# Shaping a minibinder for the bS18 acetyltransferase

Our target is [ribosomal protein bS18]-alanine N-acetyltransferase from Syntrophotalea.

Target sequence: MADFPSGSFTVRTMTADDLAKIVELEGRCHITPWSAQLFEEELSRAYSTIDILWQADRLVGYICFWQVCDELHILNVAVDRAFRRRGLGRVLVEHVLQHGRAGGCDRAFLEVRTGNRGAIALYDSLGFEVIGRRVKYYPDGEDALVMERKILHS

Starting binder: MDKDYLLKRFRKAYSDAKEKGEVKSTEEEFIEAFEENADKFKSEEVFEIFLEAYIAKEKLYLL

Predicted starting complex, target first:
């Protein structure tokens, strides 16, 4: 595929060659970032997918999700800070919700830090609702909110 | 498949993970996932994938 520099974005699935760029962005986006080994484990996990958002050769963001039975689980969403407030987090989550609907999922789940108000607002705007709270879920002792969205098929 | 058999498998997996210090949920929370999905396991293979995923999730630090 020819590389054409533009303002447009593309999505493609992660390969092992992307690992270094993903680990670098992960470290800038999250308080308790996933390790390189964790990303490698996800690449080997049959029900796991990591899709990368690109602008030309620049890795701009990514989303890790699972499809297990009829459940869609969103595990990690990251957008480079230089590209924030442009709706790209929403684009990534909507992409995955469409994938889940096509794959027969009837609900989506995620966990999010109680202090991550921006992400919570995003998920709320996409129809996710809080269904629970996990105490001291993160390594630093922060709680997680558990959020769910139903996926309607007709 | 016998739901009692699958539940015993689910409890055993949780107990093993808890013994290793690899759980974040209570047993009640973990078993609720089984109960909400017990009628959907159409094969042992589907059940095994579901169980493996939920145990793996106990060890992950999510977004």
């Amino acid at each position: 595929m020819a590389d054409f520099p533009s303002g447009s974005f593309t999505v493609r699935t992660m390969t092992a060659d992307d690992l270094a760029k993903i680990v670098e962005l992960e470290g800038r986006c999250h308080i308790t970032p996933w390790s390189a080994q964790l990303f490698e484990e996800e690449l080997s996990r049959a029900y796991s997918t990591i899709d990368i958002l690109w602008q030309a050769d620049r890795l701009v963001g990514y989303i890790c999700f699972w499809q297990v039975c009829d459940e869609l689980h969103i595990l990690n969403v990251a957008v480079d800070r230089a590209f924030r407030r442009r709706g790209l987090g929403r684009v990534l989550v909507e992409h995955v919700l469409q994938h889940g609907r096509a794959g027969g999922c009837d609900r989506a789940f995620l966990e999010v830090r109680t202090g991550n108000r921006g992400a919570i607002a995003l998920y709320d705007s996409l129809g996710f609702e809080v269904i629970g709270r996990r105490v001291k879920y993160y390594p630093d002792g922060e709680d997680a909110l558990v959020m769910e969205r139903k996926i309607l098929h007709s | 498949m016998d739901k009692d058999y699958l539940l015993k498998r689910f409890r055993k997996a949780y107990s093993d993970a808890k013994e290793k210090g690899e759980v974040k949920s209570t047993e009640e929370e973990f078993i609720e996932a089984f109960e909400e999905n017990a009628d959907k396991f159409k094969s042992e293979e589907v059940f095994e994938i579901f169980l493996e995923a939920y145990i793996a999730k106990e060890k992950l630090y999510l977004l």

Every structure and every change in binding we discuss is a computed prediction, not a measurement.

## 1. A53I

Provided A53I is present, the binder's hold on the target is predicted to loosen sharply. A53 sits in the binder's third helix, nestled against the target's Y47, W66 and V68. With isoleucine there, the model cannot place the binder reliably. My reading is that alanine already fills the space, leaving no room for a branched side chain. We keep the starting design as our baseline.

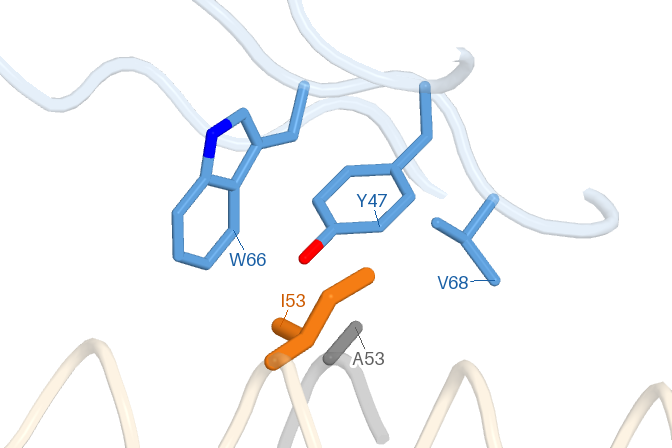
A53I beside the target's Y47, W66 and V68, with the old side chain in gray, the new one in orange and target residues in blue. The close-ups each come from a single predicted structure, whose polar contacts are dashed; the discussion ignores those that don't recur across predictions.

## 2. K24P + E29P + L60M

It seems that K24P + E29P + L60M, when placed in the baseline, is unfavorable to predicted binding. Before the change, the binder's loop residue K24 rests on target Y137, E29 grazes target R134, and L60 lies against target L38 and W66. Afterward we have no trustworthy bound structure. Proline at 29 could disrupt the second helix, but we can't separate the substitutions here.

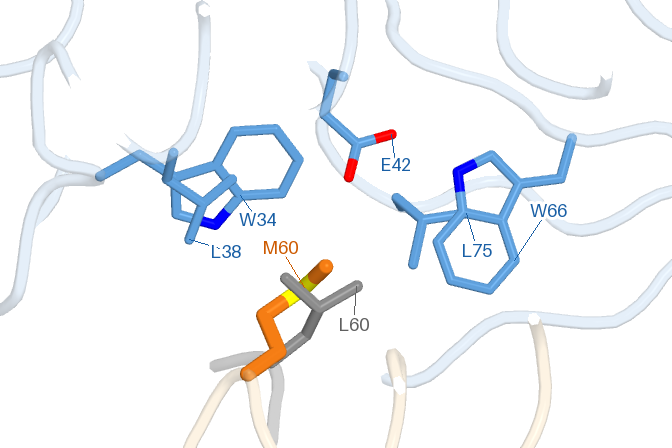
L60M with the target's W34, L38, E42, W66 and L75.

## 3. N37K + A53W + L63H

Here's what N37K + A53W + L63H does to this binder: it lowers predicted affinity a great deal. In the baseline, N37 hydrogen-bonds to the target's E71 and R107, while L63 touches target H30 and pairs its backbone with target L75. The candidate finds no convincing placement. Tryptophan in alanine's small niche is my first suspect, though the other changes may contribute.

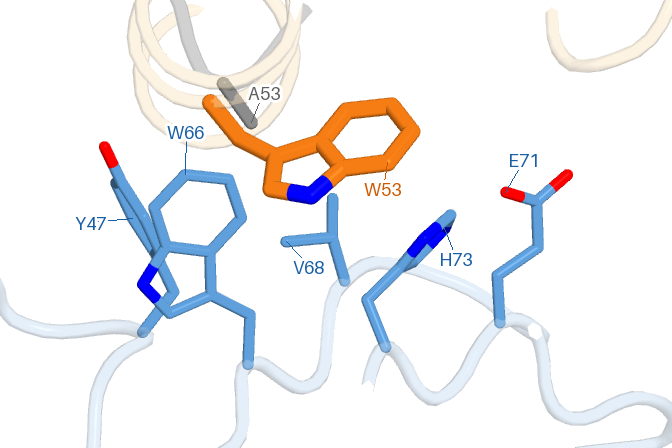
A53W among the target's Y47, W66, V68, E71 and H73.

## 4. E36R

With E36R present, we expect the binder's grip to tighten. The glutamate, in the second helix, only brushes target R107. Arginine forms a salt bridge with target E71 and lies against target F109, and the binder's K40 gains a salt bridge to target D106. Arginine's long reach and flat, charged tip suit an acid beside an aromatic ring, apparently enough to outweigh the positive charge of R107 nearby. This candidate becomes the baseline.

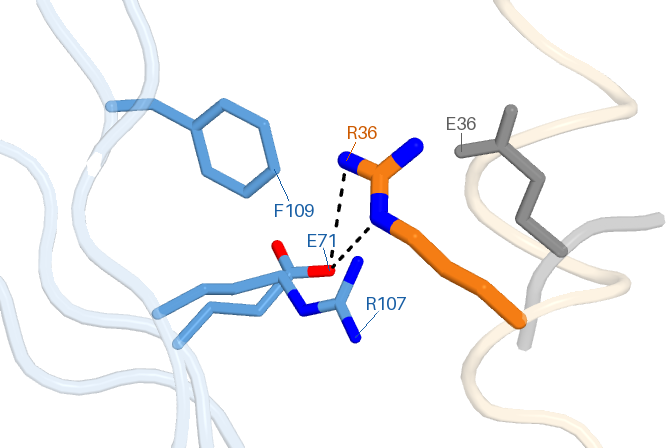
E36R with the target's E71, R107 and F109.

## 5. R36K + V46I

It seems that R36K + V46I is strongly unfavorable to modelled binding. Lysine keeps the charge, yet holds neither target E71 nor F109. Position 46, in the third helix, just skims target C69 as either valine or isoleucine. The binder also shifts, losing the links from its N37 to target E71 and its E29 to target R134. I suspect that charge alone isn't enough at 36, though V46I may share the blame.

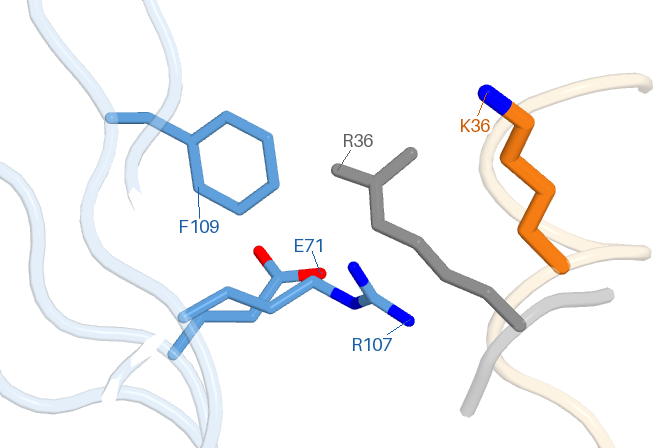
R36K with the target's E71, R107 and F109.

## 6. K24D + Y54F + L62I

Here's what K24D + Y54F + L62I does: it cuts computed affinity steeply. Aspartate at 24 leaves target Y137 and scarcely reaches R134. Y54, in the third helix, had a hydrogen bond to target E71 and contact with H73; phenylalanine keeps no lasting contact. In the binder's tail, L62 lay against target L75 and E111, with backbone hydrogen bonds to Y137 and Y138, and isoleucine loses all of that. With so much disengaging together, we can't name one cause.

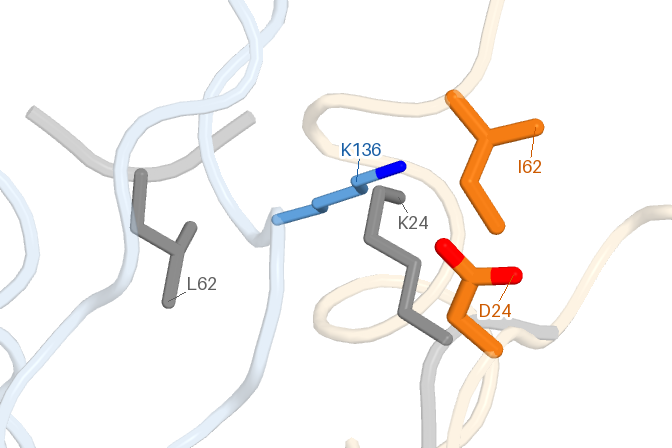
L62I and K24D near the target's K136, with the old binder laid onto the new pose.

## 7. S25D

Provided S25D is present, the binder's hold is predicted to weaken. That may surprise you, because this loop serine hardly meets target R134, whereas aspartate forms a salt bridge with it. Elsewhere, though, the binder's K57 loses its packing against target H73, and its L63 leaves target N76. Perhaps the new pairing doesn't repay the cost of stripping water from its charges, but the contacts don't settle this.

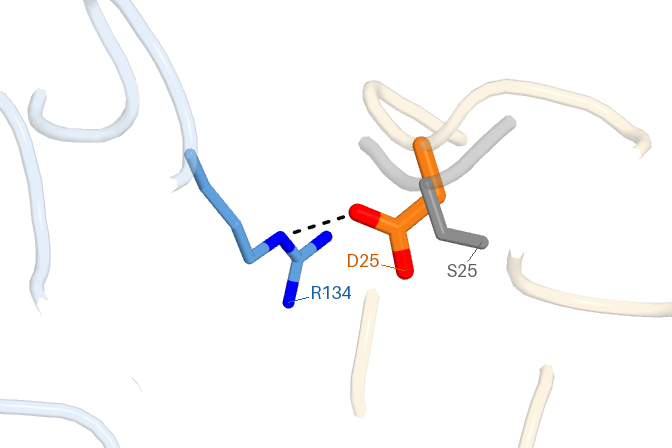
S25D beside the target's R134.

## 8. Y54F + L63I

It seems that Y54F + L63I makes little difference to predicted binding. Without the hydroxyl, position 54 loses its hydrogen bond to target E71, but the ring stays against H73. Isoleucine at 63 keeps leucine's contacts with target H30, W34 and N76, along with the backbone bond to L75. So the hydroxyl looks dispensable here, which points suspicion in candidate 6 toward K24D or L62I. The baseline stays.

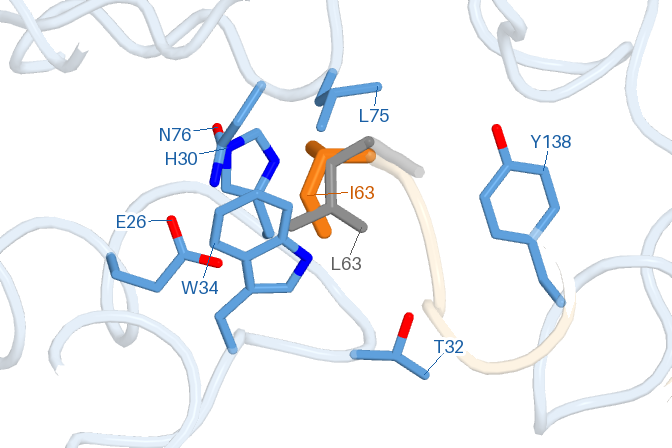
L63I with the target's E26, H30, T32, W34, L75, N76 and Y138.

## 9. R36M + E52D + A53F

Here's what R36M + E52D + A53F does to the binder: it greatly lowers expected affinity. No dependable complex emerges. Methionine cannot make arginine's salt bridge to target E71, aspartate shortens a side chain that leans on target Y47, and phenylalanine brings a ring into the niche by target W66 and V68. Any of these could matter, but notice that enlarging A53 again accompanies a large loss.

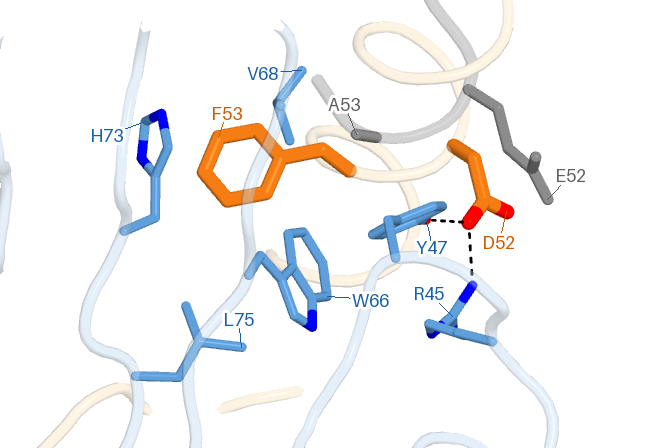
A53F and E52D with the target's R45, Y47, W66, V68, H73 and L75.

## 10. A17L + L62P

Provided A17L + L62P is present, the modelled hold on the target tightens. Position 17, in the first helix, has no persistent target contact before or after. Proline at 62 keeps leucine's contacts with target L75 and E111 and the backbone bond to Y138, and it rests against Y137 where leucine made a backbone bond. The binder's L63 also picks up target P33. Proline may stiffen the tail in a useful shape, or L17 may steady the fold. We carry both into the new baseline.

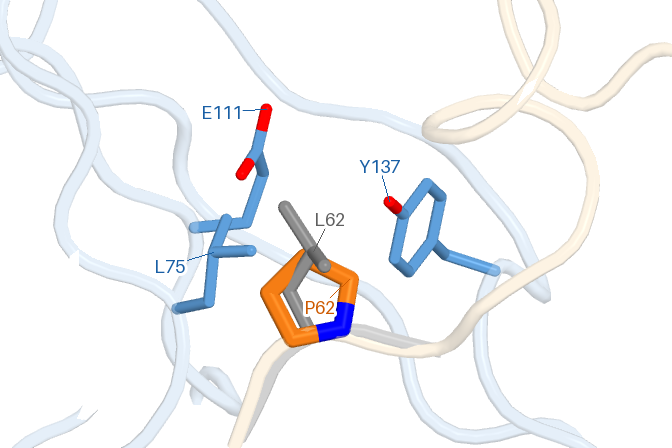
L62P with the target's L75, E111 and Y137.

## 11. K24F

It seems that K24F, placed in this baseline, works against predicted binding. Lysine and phenylalanine both lie against target Y137, and the candidate even adds contacts elsewhere, including binder L60 with target L38. The contacts don't explain the loss. Putting one aromatic ring beside another is no guarantee of a gain, and we keep the lysine.

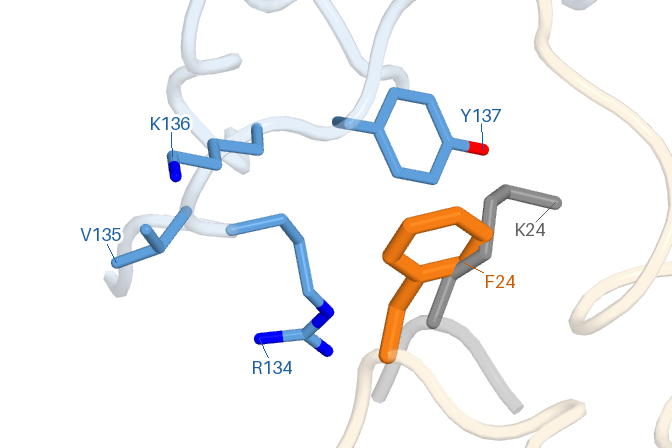
K24F with the target's R134, V135, K136 and Y137.

## 12. S15K + S25V + F30W

Here's what S15K + S25V + F30W does: it raises predicted affinity. Positions 15 and 30, in the first and second helices, stay off the target. Valine at 25 settles against target R134, which serine only grazed, and the binder's N37 adds packing against target E71. Arginine has a long hydrocarbon stem that a small nonpolar neighbor could cover. That is a plausible explanation, but the gain belongs to the trio, and all three enter the baseline.

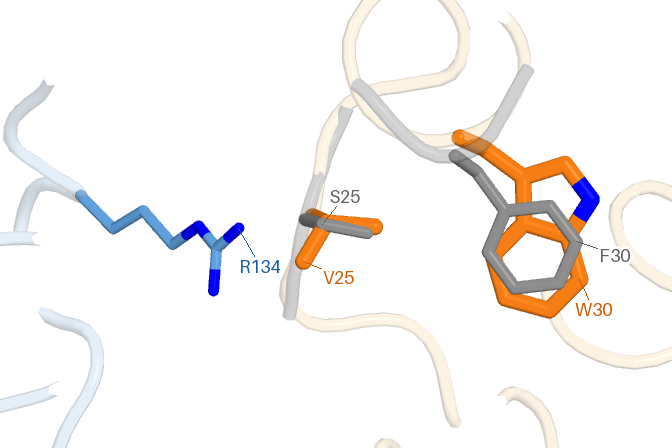
S25V and F30W, with the target's R134.

## 13. L60M + Y61W

With L60M + Y61W in the tail, the binder's grip is expected to stay about the same. Methionine keeps target L38 and W66 and extends to W34 and L75. Tryptophan reproduces tyrosine's contacts with target Y137, Y138 and P139, and its backbone bond to W34. Touching more of the target brings no evident benefit, so the baseline stands. We also learn that L60M can be tolerated, making the prolines likelier culprits in candidate 2.

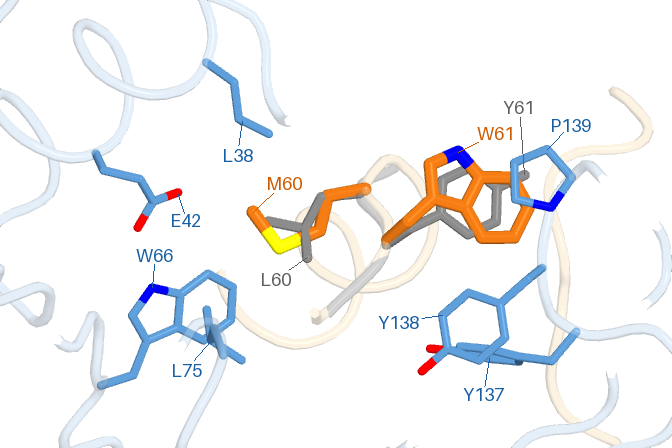
L60M and Y61W with the target's L38, E42, W66, L75, Y137, Y138 and P139.

## 14. E52I + L60N

It seems that E52I + L60N is roughly inconsequential for computed binding. Isoleucine at 52 retains only a glancing contact with target Y47. Asparagine at 60 leaves target L38 and W66 and hovers near E41 and R45. The binder's Y61 now reaches target W34 and L38 with packing contacts, which may compensate, although K40 and K57 lose polar links to target D70 and H73, respectively. Positions 52 and 60 look forgiving, and we adopt neither change.

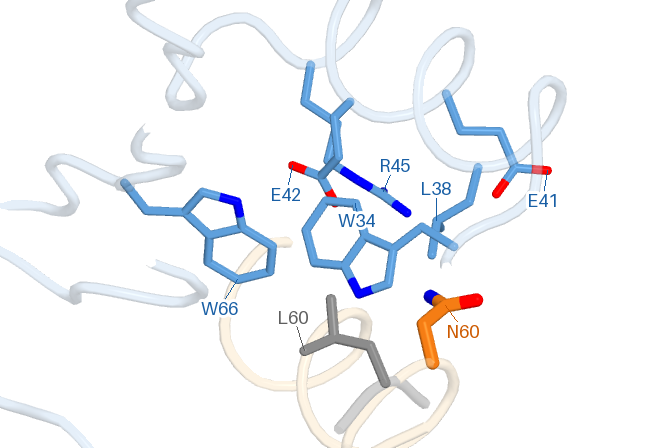
L60N with the target's W34, L38, E41, E42, R45 and W66.

## 15. L63M

Here's what L63M does to this binder: it leaves predicted affinity essentially unchanged. Methionine at the end of the chain trades target P33 and W34 for N76, while keeping H30 and the backbone hydrogen bond to L75. Leucine, isoleucine and methionine all preserve that bond, which may be why they serve similarly. Leucine stays.

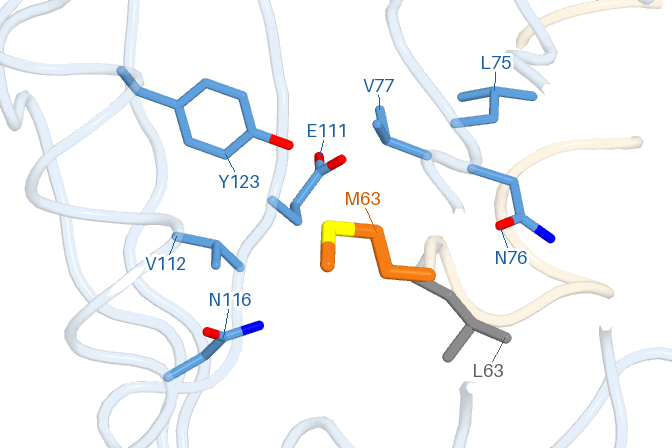
L63M with the target's L75, N76, V77, E111, V112, N116 and Y123.

## 16. V25S + R36K

Provided V25S + R36K is present, the hold is predicted to loosen. Serine again makes only slight contact with target R134. Lysine gives up target E71 and F109, finding a salt bridge with E148 but lying against the positively charged R107. The binder's K40 also loses target D106. This fits our readings of both positions, though it isolates neither, and we keep valine and arginine.

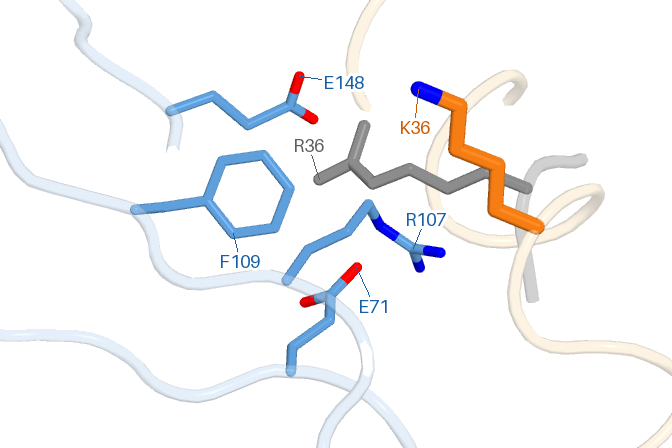
R36K with the target's E71, R107, F109 and E148.

## What this target asks of a binder

The best design overall is candidate 12, which carries S15K + A17L + S25V + F30W + E36R + L62P. It is predicted to bind far better than the start, with a confidently modelled interface.

Final binder: MDKDYLLKRFRKAYKDLKEKGEVKVTEEEWIEAFERNADKFKSEEVFEIFLEAYIAKEKLYPL

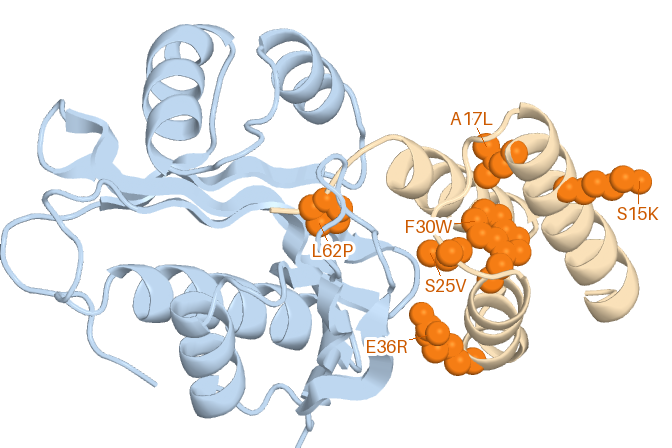
The final complex, with the target in pale blue, the binder in pale orange and the side chains that differ from the start as orange spheres.

Let's begin with the binder's third helix. The predictions favor a small side chain at 53, against the target's Y47, W66 and V68; every larger replacement comes in a much poorer candidate. Around it, nonpolar I49, F50 and F41 cover target Y47, V68 and C69. An aromatic ring at 54 meets target H73, and K57 pairs with target E111. Of these surrounding positions, only 54 is varied here.

In the second helix, the predictions favor arginine at 36, spanning target E71 and F109, and that is our one gain isolated to a single substitution. N37 also bonds to target E71, while K40 pairs with target D70 and D106. Near target R134 and Y137, the favored arrangement is lysine at 24, valine at 25 and glutamate at 29.

In the tail, the favored design has an aromatic residue at 61, proline at 62 and a nonpolar residue at 63, with backbone bonds to target W34, Y138 and L75. Position 60 allows more freedom.

Finally, the predictions argue against bulk at 53, aspartate at 25 and phenylalanine at 24. Less directly, they caution against lysine at 36, isoleucine at 62 and prolines at 24 and 29. On this surface, they reward side chains that fit, and an added salt bridge or contact is not enough by itself.